The starting design was a 68-residue helical minibinder, modelled against a Bola-like protein from Saccharomycetales. Its first helix lay along a helical face of the target, and its third reached across to the neighbouring strands.

Target: MFKQLLRTMTTTAKLIHSETPGPIEISILTKIQDSFSPTYLKIVNDSYKHAHHAGIRGATNTTESHFNIEIVSSIFEGKTLPTRHRLVYNLLDDEIKHKGVHALQLRTKTESEINKTI

Starting design: MDDVDLMFEQIYEHSKPPAKDNGISLEEFDEFHESFVKKFREIYDSGDDDKAHYYLFGFMEDLTALRQ

Predicted structure:
Amino acid sequence: MFKQLLRTMTTTAKLIHSETPGPIEISILTKIQDSFSPTYLKIVNDSYKHAHHAGIRGATNTTESHFNIEIVSSIFEGKTLPTRHRLVYNLLDDEIKHKGVHALQLRTKTESEINKTI
Amino acid sequence: MDDVDLMFEQIYEHSKPPAKDNGISLEEFDEFHESFVKKFREIYDSGDDDKAHYYLFGFMEDLTALRQ
């Protein structure tokens, strides 16, 4: 029982997100979890750093326009950084093109890649 | 066309200025984009993935500033 529970906890994705995520952040989290089954997913809403520019140019999305995302997933094994970047952009195409996500900054890693620093 | 070219083509299409913009011209944007692709390839071909991520991160931030 206890060992089974520990294995379940260590295979569960570690998820770091806004305390009160908006609808676009929720959509991104849901899509990434469904497509990449990440062991680690961190999303940071950086939109506040750019809000005065977005508001000045008349954008309708000023609160969920900029995200920094870190994804650790076995799906990325054997794939190059450019291929990983394209996969995430393809997944989030609607958010970028139609929902006003203006910028995505991505880090896409595997477990073996994050462990090499030891 | 390799995976680096495909990635930057996708970025280019999301980021290029409108044809009638009074800001950066398409020709200036093309030069900016081409210089970043060249530099990214140097870093990427060296095998330094962390540096390649940081360079791409900085490019995307500069690109956001240009598109204001």

All structures and binding outcomes here were computed, not measured. Binder residues D3, M7, F40 and Y44 gathered around the target's T80, L81 and P82, while binder F57 rested on Q105 in a target strand. Each mutant was a single swap in the binder, made on the best design so far.

The first mutant, V4→R, replaced a helix 1 valine that lay against target P82. Scoring placed it below the starting design. It yielded no reliable pose, so the cause was uncertain, though a long, charged side chain may suit proline's nonpolar ring poorly.

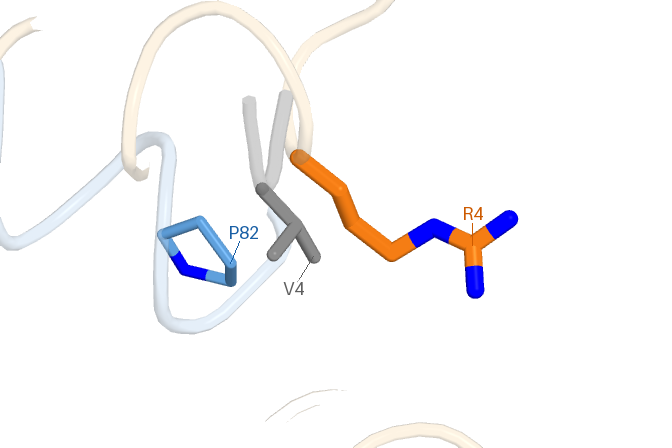
V4→R overlaid on the earlier pose beside target P82, with the old side chain gray, the new one orange and target residues blue. Only one of the repeated predictions is pictured each time, with dashes for its possible hydrogen bonds; a bond that most other predictions lack is treated as absent in the text.

L56→R changed a helix 3 leucine that rested on target H85. This swap was expected to weaken binding. The mutant could not be placed with confidence, but crowding a charge into a leucine's space was a plausible cost.

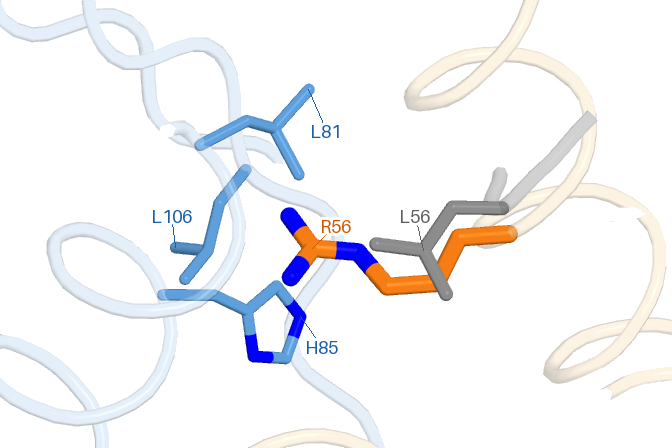
L56→R overlaid on the earlier pose near target L81, H85 and L106.

D50→W replaced the helix 3 aspartate that formed a salt bridge with target K109. The modelled complex appeared less stable, so the starting design stayed. The new geometry was uncertain, but tryptophan cannot supply a charge pair, which probably mattered.

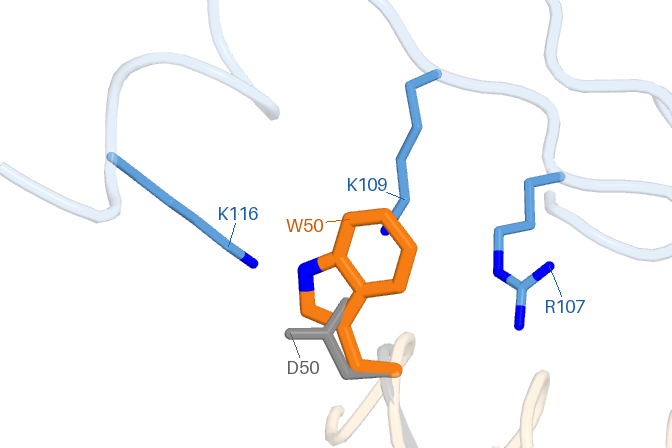
D50→W overlaid on the earlier pose near target R107, K109 and K116.

P18→Y altered a helix 1 proline with no consistent target contact. The variant was predicted to bind better and became the best design so far. Y18 leaned on target H102, while binder F57 gained a backbone hydrogen bond to target Q105 and contact with L106. The added ring may have helped seat the binder against the strands, although removing proline could also have contributed.

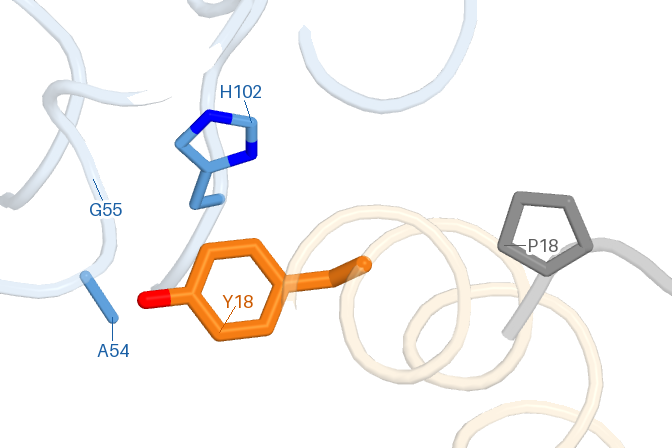
P18→Y near target A54, G55 and H102, with the old binder overlaid on the new pose.

L6→F enlarged a helix 1 leucine that touched target R86. The predicted outcome was a loss of affinity. Phenylalanine still met R86, and binder D3 added a hydrogen bond to target T83, so the contacts did not explain the decline.

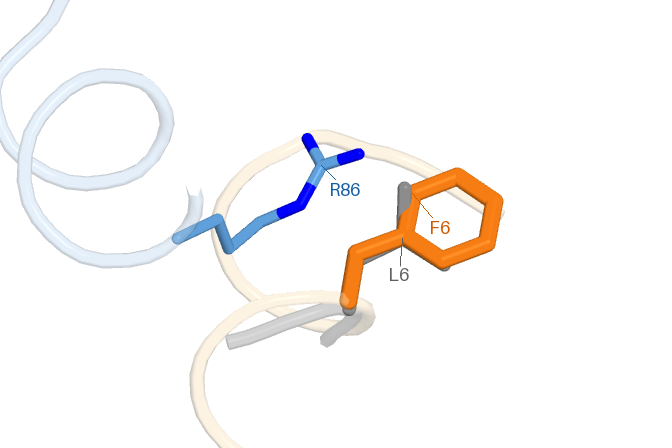
L6→F beside target R86.

Q10→L replaced a helix 1 glutamine that lay against target R86 and Y89 and hydrogen-bonded to N90. Scoring put it level with the best design so far, and Q10 stayed. Leucine kept only R86, while binder I11 shifted from target H85 to Y89. The hydrogen bond was apparently dispensable, or the repacking offset its loss.

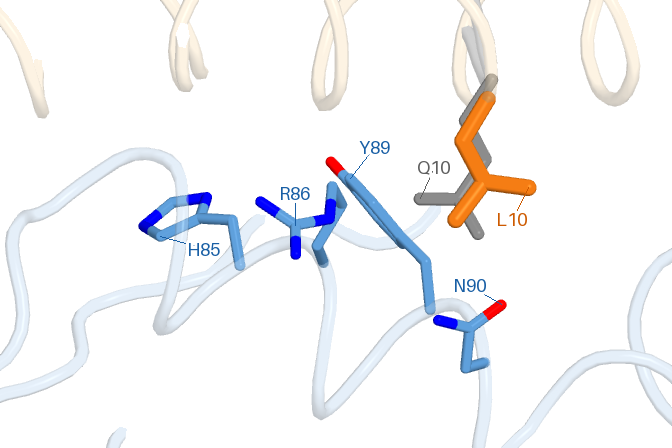
Q10→L among target H85, R86, Y89 and N90.

T64→E changed a helix 3 threonine that had no regular partner on the target. It was expected to improve binding and was carried forward with Y18. Glutamate hydrogen-bonded to target H50 and H66 and rested against H50, while binder R67 gained contact with target H53. The longer side chain probably brought hydrogen-bond acceptors within reach of the histidines.

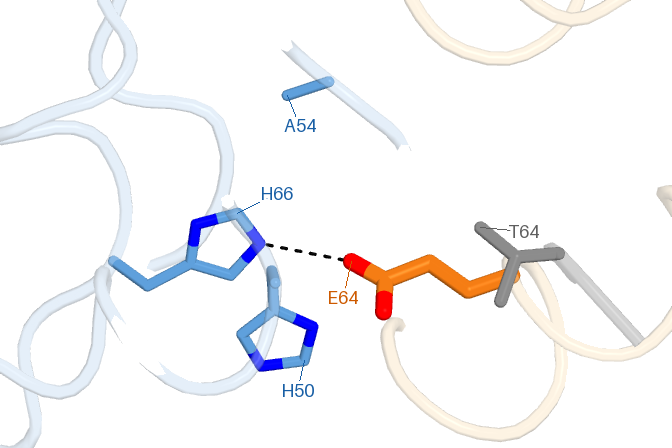
T64→E near target H50, A54 and H66.

E64→R reversed the charge of that glutamate, the partner of target H50 and H66. With arginine, the modelled complex appeared less stable, and E64 was kept. R64 touched and hydrogen-bonded to target H50 and H53 but lost H66, and binder H14 lost a hydrogen bond to target D93. These histidines seemed to prefer an acidic acceptor to a positively charged donor.

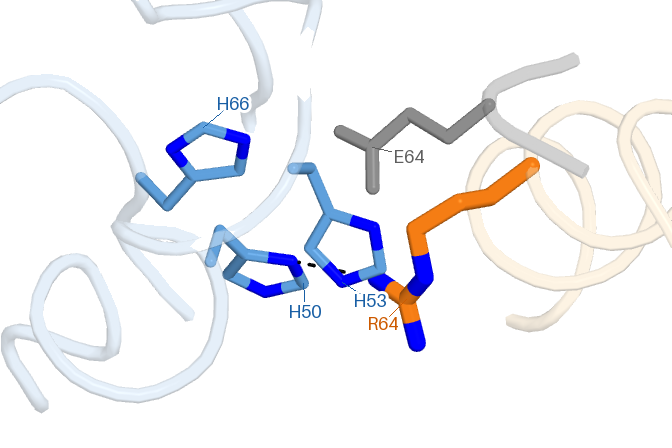
E64→R among target H50, H53 and H66.

H14→M replaced a helix 1 histidine that contacted target Y89, I96 and K97 and hydrogen-bonded to D93. The variant was predicted to bind worse. Methionine kept Y89 and I96 but lost the other two. New contacts from binder N22 to the target G55 backbone and from binder R67 to target A54 did not compensate, suggesting that D93 wanted a polar partner.

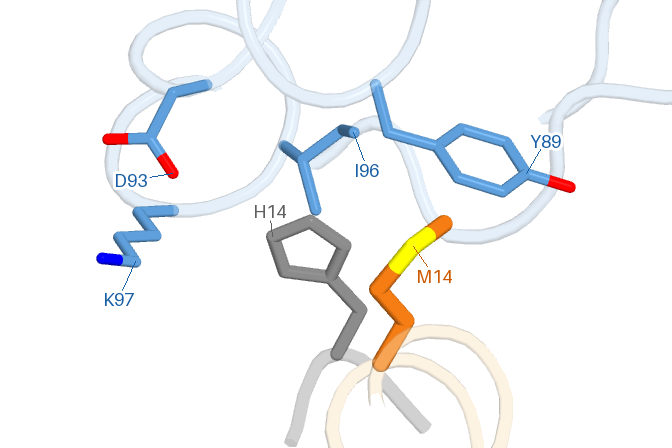
H14→M among target Y89, D93, I96 and K97.

H53→E changed the binder's own H53, on helix 3, which at this stage touched only target L81. The prediction was a large gain of affinity, and E53 joined Y18 and E64 in the best design so far. Glutamate lay against target L81, L106 and R107, hydrogen-bonded to the T108 backbone and formed a salt bridge with K109. This combination of packing and charge pairing probably far outweighed a lost contact between binder R67 and target H53.

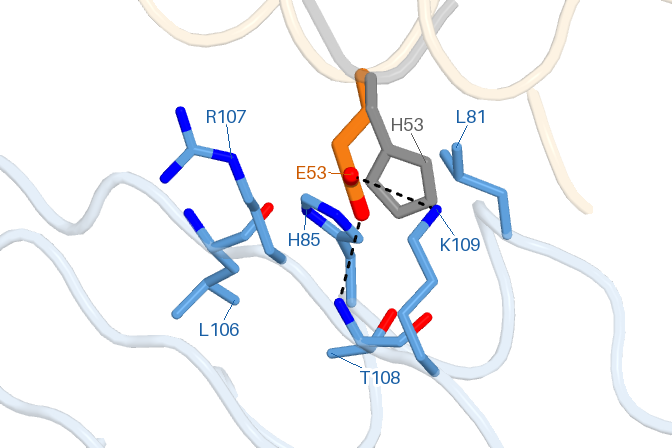
Binder H53→E among target L81, H85, L106, R107, T108 and K109.

F40→Y added a hydroxyl to the helix 2 ring that sat on target L81. It scored level with the best design so far and was not kept. Tyrosine only grazed L81 and P82, but binder D49 settled against target L81, and binder E53 touched and hydrogen-bonded to target H85. The losses and gains may have cancelled.

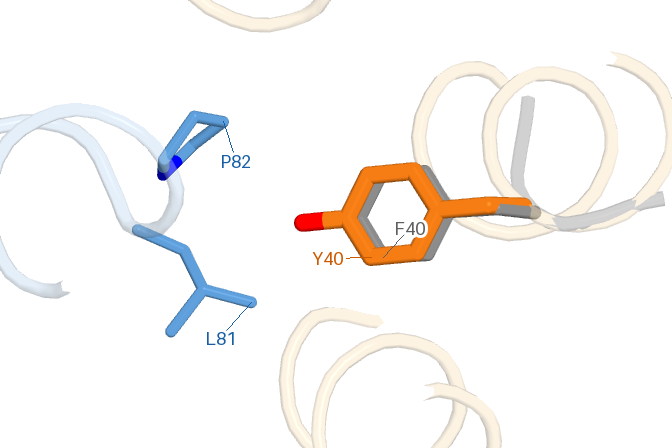
F40→Y beside target L81 and P82.

R67→K swapped an arginine in the binder's tail that by now only brushed target H53. It was expected to leave binding as it was, and R67 remained. Lysine made similarly faint contact with target I56, suggesting that neither side chain contributed much.

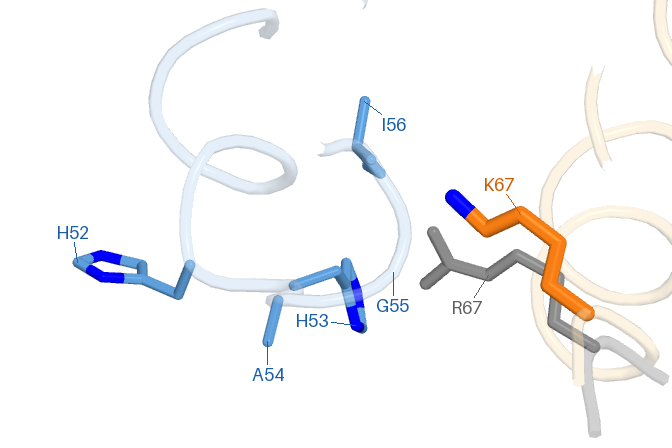
R67→K near the target stretch from H52 to I56.

D49→Y replaced a helix 3 aspartate in marginal contact with target L81. The modelled complex appeared as stable as the best design so far, which was retained. Despite its size, tyrosine also just skimmed L81, so the extra surface apparently went unused.

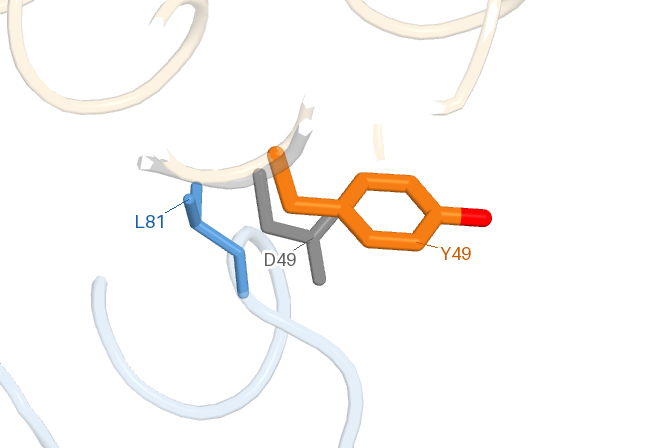
D49→Y beside target L81.

H14→R returned to the binder histidine that met target Y89, D93, I96 and K97. This variant was predicted to bind about as well, and H14 stayed. Arginine kept Y89 and I96 and formed a salt bridge with D93, but brought its positive charge close to K97. Repulsion may have offset the attraction. Unlike methionine, both histidine and arginine gave D93 a partner.

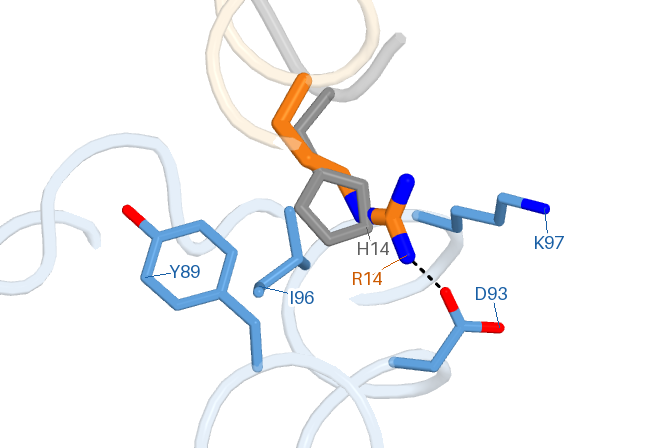
H14→R among target Y89, D93, I96 and K97.

E53→D shortened the binder glutamate that engaged target L81 and the strand from L106 to K109. The predicted outcome was a large loss of affinity. Aspartate kept L81 and formed a salt bridge with R107, but gave up L106, the T108 backbone and K109. Since the charge was unchanged, reach was the likely difference: one methylene group can decide which partners a carboxylate finds.

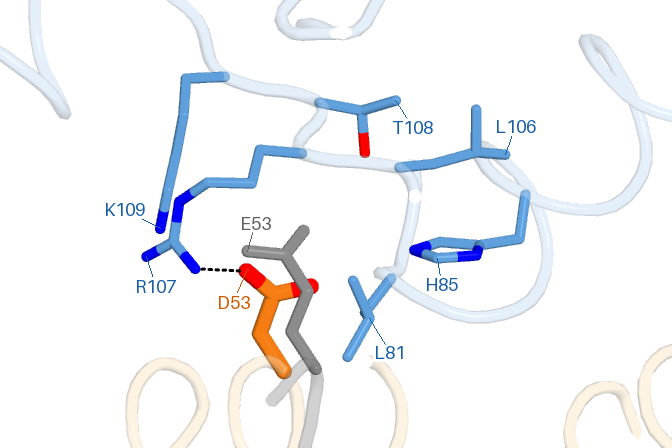
E53→D among target L81, H85, L106, R107, T108 and K109.

E13→A trimmed a helix 1 glutamate that lightly touched target K97. Scoring placed it level with the best design so far, and it was not adopted. Alanine made no lasting contact, implying that the glancing approach of opposite charges had been worth little.

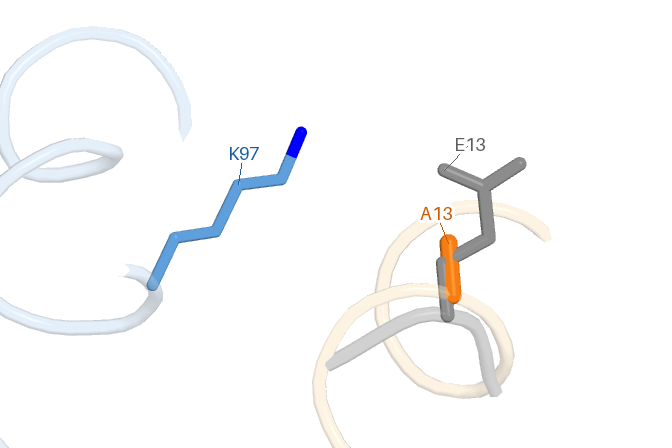
E13→A near target K97.

D49→S put a small, neutral residue in place of the helix 3 aspartate at the fringe of target L81. Binding was expected to be unchanged, and D49 stayed. Serine scarcely reached L81 either. With aspartate, tyrosine and serine faring alike, the position seemed peripheral.

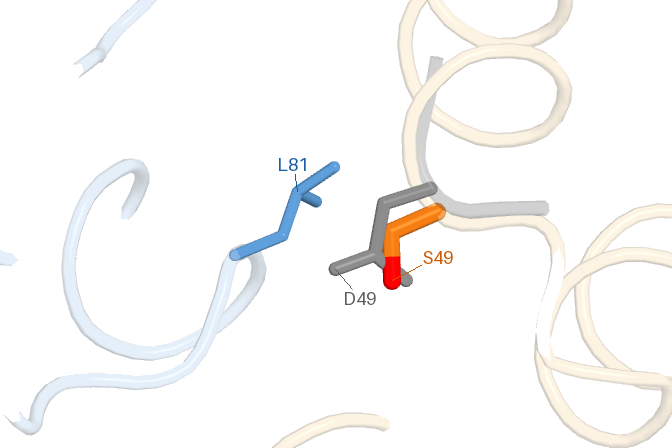
D49→S beside target L81.

The best design overall combined P18→Y, H53→E and T64→E. It was predicted to bind far better than the start, with a confidently modelled interface.

Final design: MDDVDLMFEQIYEHSKPYAKDNGISLEEFDEFHESFVKKFREIYDSGDDDKAEYYLFGFMEDLEALRQ

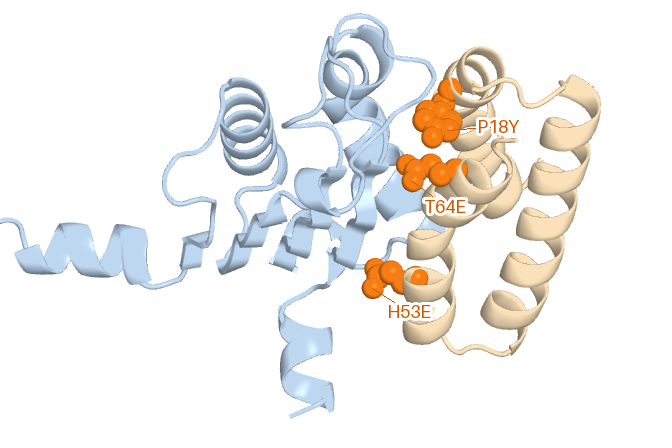
The final complex, with the target pale blue, the binder pale orange and the side chains from P18→Y, H53→E and T64→E as orange spheres.

Against this target, the predictions favored acidic side chains along binder helix 3. The clearest preference was for glutamate at 53, long enough to reach the target's T108 backbone and K109. Aspartate at 50 paired with the same lysine, and glutamate at 64 hydrogen-bonded to target H66, although its contact with target H50 did not persist in the final model. On helix 1, they favored tyrosine at 18 against target H102, and a hydrogen-bond donor at 14, histidine or arginine, facing target D93.

The predictions also favored keeping the binder's aliphatic V4, L6 and L56 near the target helix bearing P82, H85 and R86. Binder D3, M7, Y44, F57 and M60 contributed contacts but were never varied, while positions 10, 13, 40, 49 and 67 tolerated the swaps tried without gain. The binder residues to avoid, on these predictions, were arginine at 4, 56 or 64, phenylalanine at 6, methionine at 14, tryptophan at 50 and, above all, the shorter aspartate at 53.